Side-chain replacements in a nanobody against microsporidian sorting nexin-3

The target was sorting nexin-3 from Microsporidia: MEEKSVLEITIPGSRNVQNKYTEYEVVCVTNSRSFRKCYTKVFRRYSDFHRLHCRLKYLMKVLPEFPRKRWNKMSREVVEERVRMLTVYMRFVCDQLLRSREGVEKIEADIVAFIQGRSSVPET

The starting binder was a 116-residue nanobody: QLQLVESGGGLVQAGGSMRLSCAASGSVSNMVSGWHRQAPGKQRELVAAILNDRTHYDDSVKGRFTISRDNTKNTVYLQMNSLKVEDTAVYYCARLPVKNLRRMYWGQGTQVTVSS

Computed backbone of the complex, before any changes:
Amino acid sequence: MEEKSVLEITIPGSRNVQNKYTEYEVVCVTNSRSFRKCYTKVFRRYSDFHRLHCRLKYLMKVLPEFPRKRWNKMSREVVEERVRMLTVYMRFVCDQLLRSREGVEKIEADIVAFIQGRSSVPET
Amino acid sequence: QLQLVESGGGLVQAGGSMRLSCAASGSVSNMVSGWHRQAPGKQRELVAAILNDRTHYDDSVKGRFTISRDNTKNTVYLQMNSLKVEDTAVYYCARLPVKNLRRMYWGQGTQVTVSS
Repeated sequence: MEEKSVLEITIPGSRNVQNKYTEYEVVCVTNSRSFRKCYTKVFRRYSDFHRLHCRLKYLMKVLPEFPRKRWNKMSREVVEERVRMLTVYMRFVCDQLLRSREGVEKIEADIVAFIQGRSSVPET
Repeated sequence: QLQLVESGGGLVQAGGSMRLSCAASGSVSNMVSGWHRQAPGKQRELVAAILNDRTHYDDSVKGRFTISRDNTKNTVYLQMNSLKVEDTAVYYCARLPVKNLRRMYWGQGTQVTVSS
């Protein structure tokens, strides 16, 4: 019996990088042909997520709430809030890609690169 | 609760072959099965992973290593060919439930040493 399509993503934790910023651990498991790897773990910082969001908000009609910028971004409370909110956000985006909804093909490469590729150069 | 037991490690000459096995104490359906390795002083890194019919390999082992599974025995294998000294590491079996990506199950590790 063949397995159903799988695209599961989570942010199980974070790490402090030289007391300068937080990186969020992004874990993805998939059997989707859009992705090269069936398992990935990458680290992404808030600005990487924000850059992705800025691209997606012009191309997708509905997106979950994106966590706002915070000056106390290193606090445990902010990091935990971001883990929760970004997990919901990324699960929604991956679900839209998995369902092959109309319009998603325009952002597929960006989503795949964010999940399985090298970090993009930061840009604000 | 899920227990993983690796076997098949040891000493092998460069250019040689070795097969690692990892038996699970329970069903591994809907799990990613994988092998990671950790050389002295280095971080643990993914070597190969399998989910259903999809596989992934680290670039350093492509064409030399093959991951496979036997669902009837709840076992995953790593066939390692054309071994190099740089493949020397402790190899860890890992299983990751698709529905709970926060819960990685690890084996105890098996030493693979490749001599020149």

The site comprised target strands bearing Glu8 to Thr10, Val27 to Thr30 and Tyr39, the loop from Asn31 to Cys38, the N-terminal residues Glu3, Lys4 and Val6, and helical Arg91. Initially, the binder's CDR2 met the loops, while CDR1, CDR3 and framework Leu46 lay against the strands. Numbering is sequential along each chain and follows no antibody scheme.

Each variant was made from the incumbent, the best design so far. All structures and outcomes were computed predictions, unsupported by experiment.

With binder Val32 changed to Leu and Asn52 to Gly, interaction with the target was predicted to be favoured. In CDR1, the longer leucine kept contact with target Val29 and also reached Tyr39, while in CDR2 glycine largely gave up target Glu3. Binder Arg54 gained a hydrogen bond to the target backbone at Arg36, and binder Arg102 lost one at Pro12. Neither replacement could be credited alone, and both were carried forward.

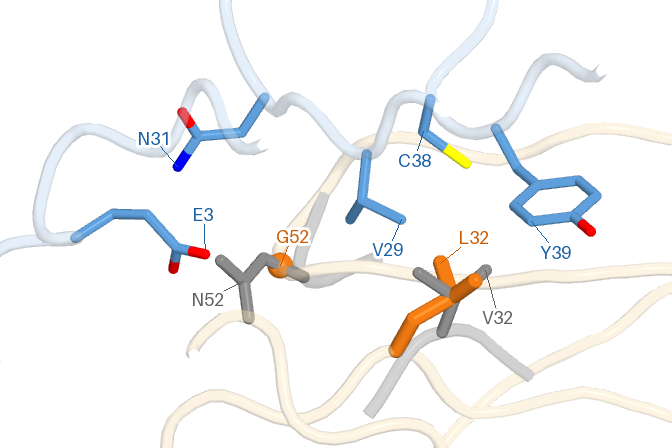
Val32 to Leu and Asn52 to Gly, with old side chains gray, new ones orange, and target residues including Glu3, Val29 and Tyr39 blue. Each close-up shows one of several predicted models, with close polar atoms joined by dashes; some don't hold up in repeat predictions, and the text doesn't count them.

The Arg102 to Tyr variant, altered in CDR3, was a worse predicted binder than the incumbent. Arginine had hydrogen-bonded to the backbone of target Ile11 and rested against Pro12. The variant could not be placed reliably, so a poor fit of the rigid ring was only a conjecture.

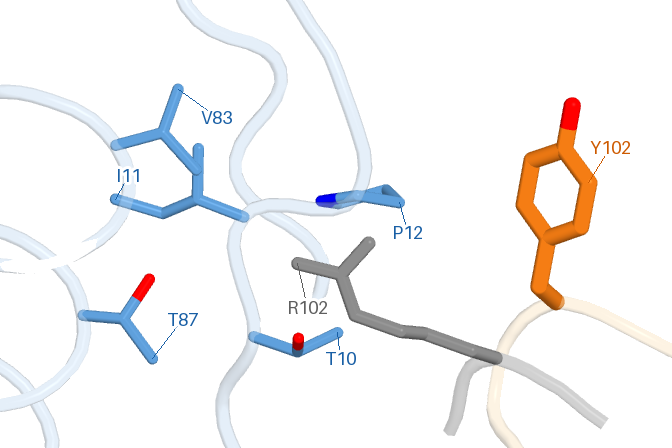
Arg102 to Tyr beside target Thr10, Ile11 and Pro12.

Leu32 to Tyr with Thr55 to Leu likely disfavoured complex formation strongly. Binder Leu32 had lain against target Val29 and Tyr39, whereas Thr55 in CDR2 only grazed target Cys38. No dependable complex emerged. Tyrosine may have crowded the hydrophobic patch, but its effect was not isolated.

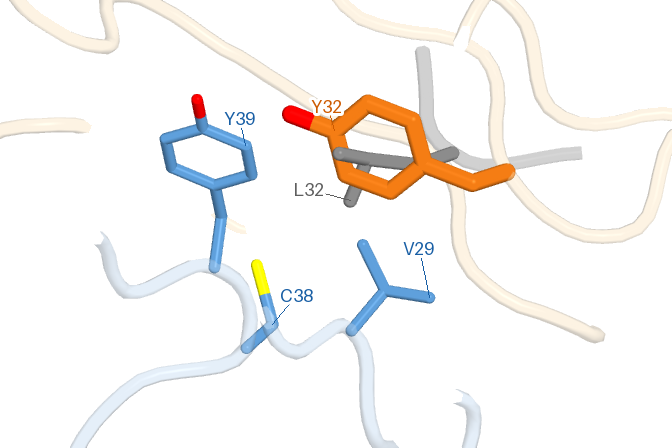
Leu32 to Tyr beside target Val29, Cys38 and Tyr39.

Under Arg102 to Asp, predicted interaction was essentially unaffected, and the incumbent stayed. Aspartate lost the contacts with target Ile11 and Pro12 and merely brushed Thr10, while binder Leu101 lost touch with target Val27. Arginine's charge and hydrogen bond therefore seemed dispensable.

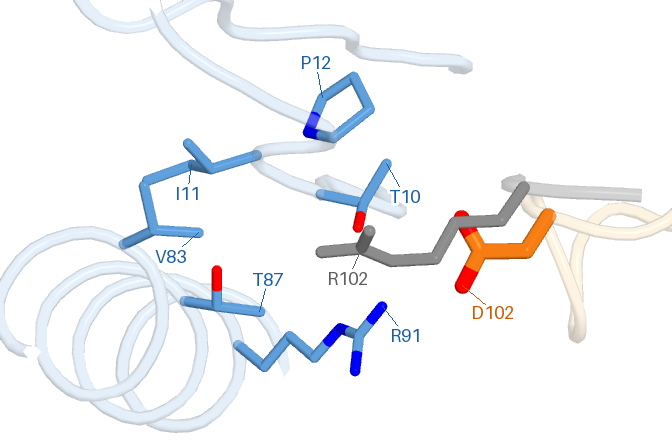
Arg102 to Asp with target Thr10, Ile11, Pro12 and Arg91.

The variant combining Arg54 to Glu and Leu101 to Glu was a far worse predicted binder. In CDR2, Arg54 had hydrogen-bonded to the target backbone at Ser32, Phe35 and Arg36. In CDR3, Leu101 had covered target Glu8, Ile9, Thr10, Val27 and Val29. A carboxylate cannot donate such bonds and is costly to bury, so either replacement could have been responsible; the modelled arrangement was too uncertain to tell.

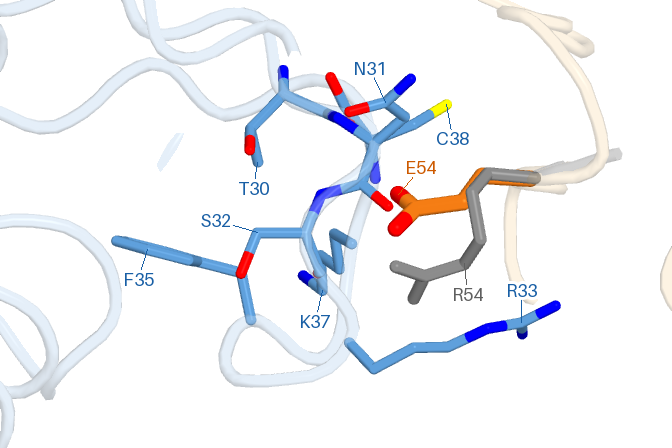
Arg54 to Glu, laid onto the earlier design's pose, with target Ser32, Arg33 and Phe35.

Leu32 to Tyr with Arg102 to Phe was expected to disfavour complex formation greatly. Aromatic rings replaced the side chains that had met target Val29 and Tyr39, and Ile11 and Pro12, respectively, and no trustworthy placement resulted. Suspicion again fell on binder Tyr32, although a ring at position 102 had already been unfavourable by itself.

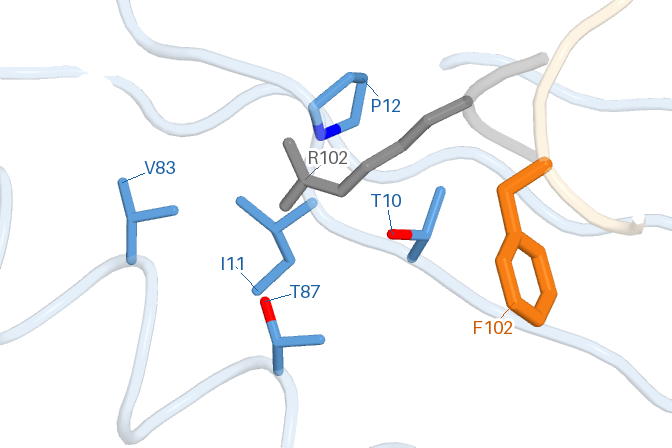
Arg102 to Phe, laid onto the earlier design's pose, with target Ile11 and Pro12.

With Leu32 to Ile, modelled interaction was disfavoured. The variant's position on the target was uncertain. Because isoleucine matches leucine in size but branches nearer the backbone, the patch formed by target Val29 and Tyr39 appeared sensitive to shape.

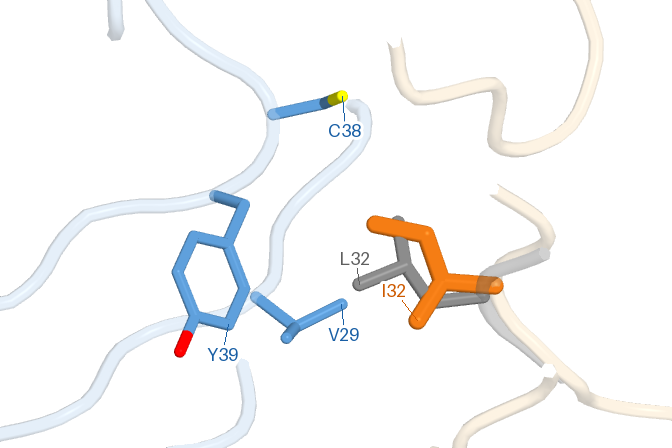
Leu32 to Ile beside target Val29, Cys38 and Tyr39.

The Gly52 to Gln variant was a better predicted binder and became the incumbent. Glycine had scarcely reached target Glu3, but glutamine hydrogen-bonded to the backbone of target Lys4 and to Asn31. Bridging these two segments with an amide apparently outweighed a new like-charge approach between binder Asp53 and target Glu3.

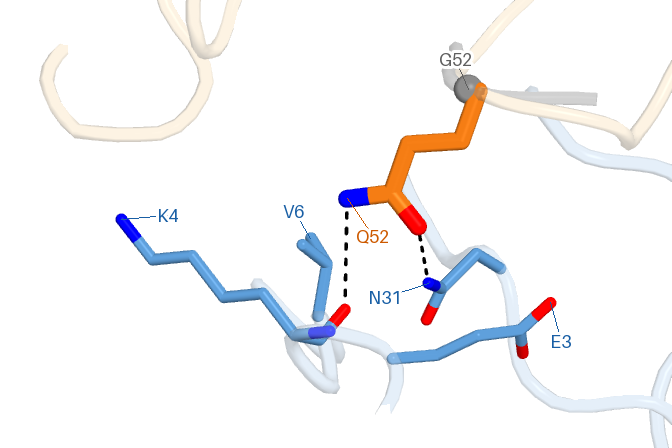
Gly52 to Gln among target Glu3, Lys4, Val6 and Asn31.

Leu51 to Val with Arg54 to His likely disfavoured complex formation by a wide margin. In CDR2, Leu51 had nestled against target Val6, Thr30 and Asn31, while binder Arg54 bonded to the target backbone at Asn31, Ser32, Phe35 and Arg36. Both replacements shortened the reach of these side chains, but no reliable structure showed the consequences.

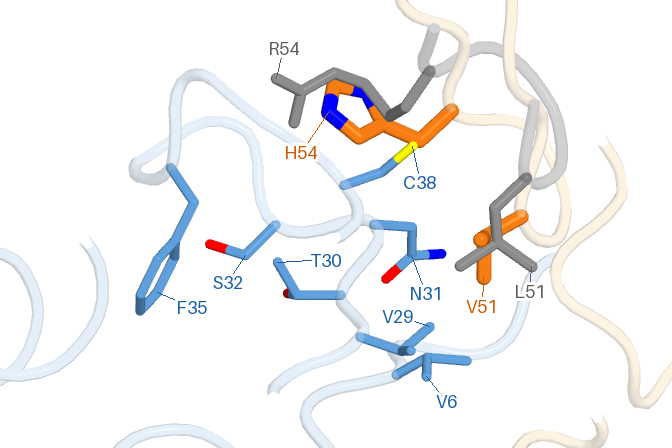
Leu51 to Val and Arg54 to His with target Val6, Thr30, Asn31 and Phe35.

Under Thr55 to Ile and Val98 to Trp, computed interaction was disfavoured. Isoleucine made no lasting contact. In CDR3, tryptophan kept valine's contact with target Val6 and added Glu8 and Val29. However, the incumbent's salt bridge between binder Asp53 and target Arg33 disappeared, as did binder Arg54's like-charge approach to that residue. The broader packing may not have compensated for a disturbed CDR2.

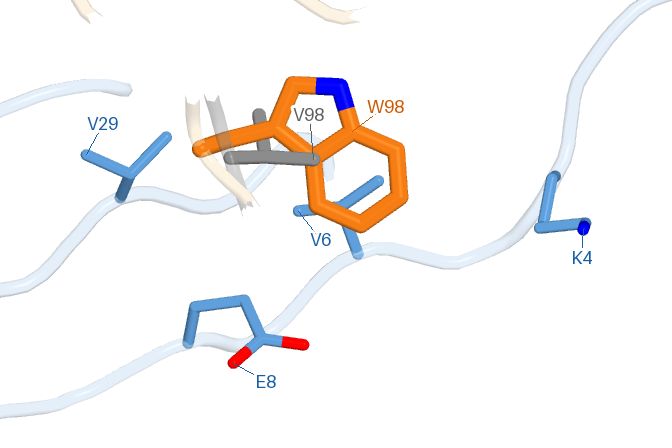
Val98 to Trp beside target Val6, Glu8 and Val29.

The Asn30 to Gly variant was predicted to bind about as well as the incumbent and was not retained. This CDR1 asparagine had only skimmed target Lys4, and glycine made no persistent contact, so there was probably little to lose.

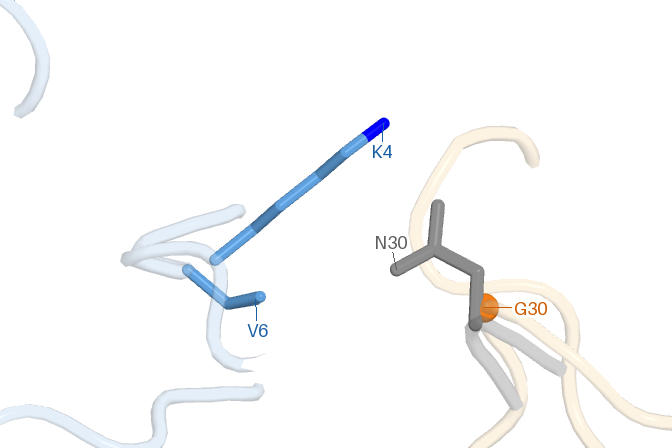
Asn30 to Gly near target Lys4 and Val6.

Leu32 to Trp with His56 to Tyr likely disfavoured complex formation severely. Leucine had fitted against target Val29 and Tyr39, and the CDR2 histidine against target Lys37. The variant found no convincing orientation. Crowding at position 32 was again plausible, although tyrosine could have contributed.

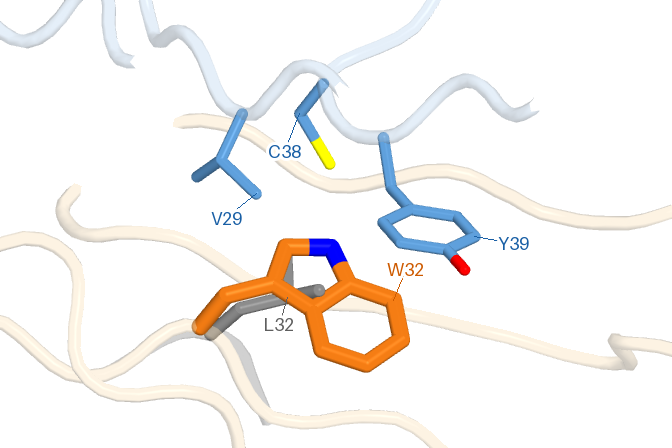
Leu32 to Trp beside target Val29, Cys38 and Tyr39.

With Arg54 to Asp, predicted interaction was strongly disfavoured. Aspartate touched and hydrogen-bonded to target Asn31 but lost arginine's bonds along the loop backbone. Binder Gln52 also lost its hydrogen bonds and Asp53 its salt bridge, although His56 gained contact with target Cys38. A short, negative side chain seemed poorly suited to a loop presenting backbone carbonyls.

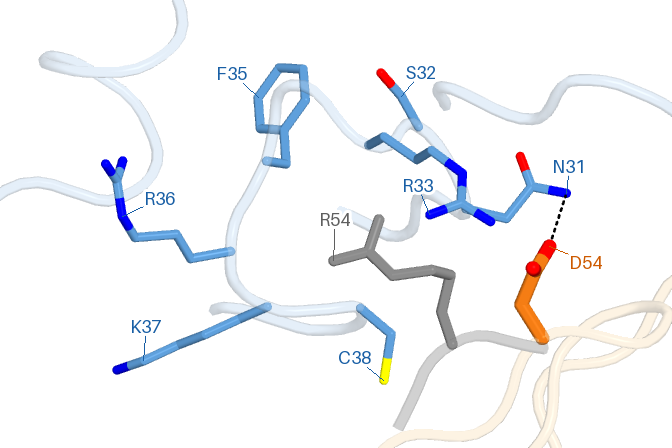
Arg54 to Asp with target Asn31, Ser32, Arg33, Phe35 and Arg36.

The Leu51 to Val variant was a far worse predicted binder than the incumbent. Valine kept target Val6 but exchanged Thr30 and Asn31 for Val29 and Cys38. Binder Gln52 lost its hydrogen bonds and settled against target Val6, and the binder's Asp53 salt bridge broke. Leucine's length probably held CDR2 in register, and its loss alone could have explained the earlier result with His54.

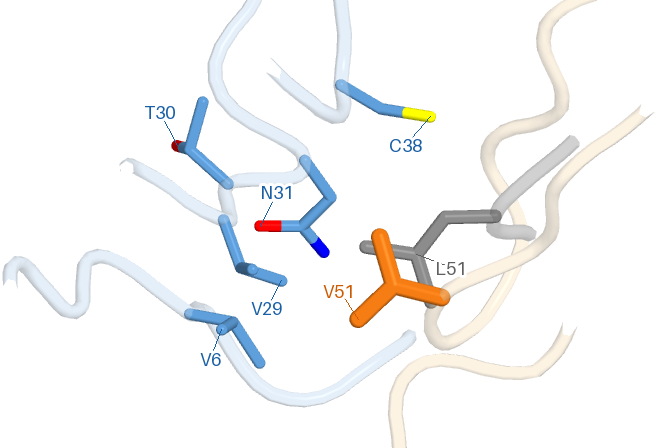
Leu51 to Val among target Val6, Val29, Thr30, Asn31 and Cys38.

Arg54 to Phe likely left complex formation about unchanged, and arginine was kept. The ring made none of arginine's hydrogen bonds but lay against target Thr30, Asn31 and Phe35 through Cys38. Binder Asp53 lost both its salt bridge and its unfavourable proximity to target Glu3. Broad packing could apparently substitute for hydrogen bonding, an option unavailable to the small aspartate.

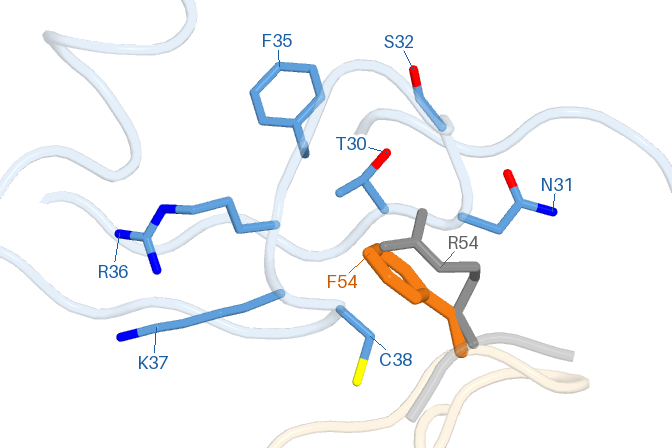
Arg54 to Phe with target Thr30, Asn31 and Phe35 through Cys38.

Under His56 to Gln, interaction was predicted to be strongly favoured, and the replacement was carried forward. Histidine had touched only target Lys37. Glutamine lay along Lys37, Cys38 and Tyr39 and hydrogen-bonded to the backbone of the latter two, while the backbone of binder Asn100 gained a bond to target Arg91. The flexible amide, both donor and acceptor, probably reached peptide groups that the ring could not.

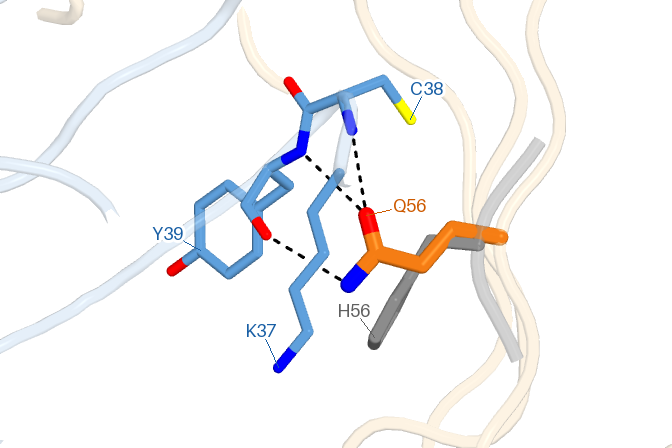
His56 to Gln beside target Lys37, Cys38 and Tyr39.

The best design overall carried Val32 to Leu, Asn52 to Gln and His56 to Gln. Its interface was modelled with confidence, and its predicted binding was far better than that of the starting nanobody.

Its sequence was: QLQLVESGGGLVQAGGSMRLSCAASGSVSNMLSGWHRQAPGKQRELVAAILQDRTQYDDSVKGRFTISRDNTKNTVYLQMNSLKVEDTAVYYCARLPVKNLRRMYWGQGTQVTVSS

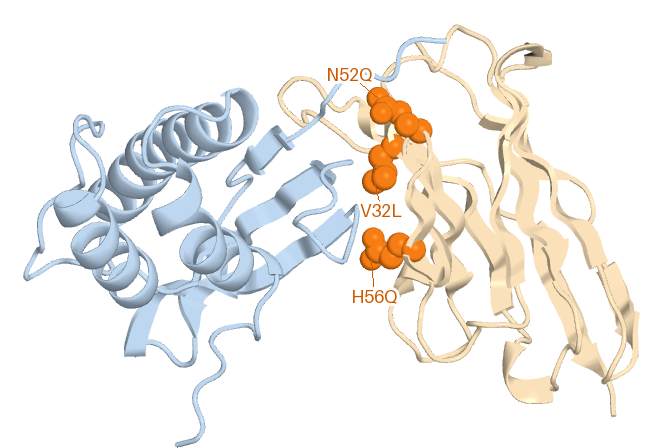
The final complex, with the target pale blue, the binder pale orange and side chains differing from the start as orange spheres.

The predictions favoured a CDR2 that engaged the target's exposed backbone: glutamine at binder positions 52 and 56, leucine at 51, and a large side chain at 54, either arginine for hydrogen bonding or phenylalanine for packing. On the strands they favoured binder Leu32 against target Val29 and Tyr39, with binder Leu101 covering the neighbouring surface, although it was never replaced alone. Binder positions 30 and 102 tolerated glycine and aspartate, respectively. The predictions argued against Val51, Asp54, Ile32 and Tyr102 in the binder and, from paired replacements only, against aromatic residues at 32, tryptophan at 98 and glutamate at 54 or 101.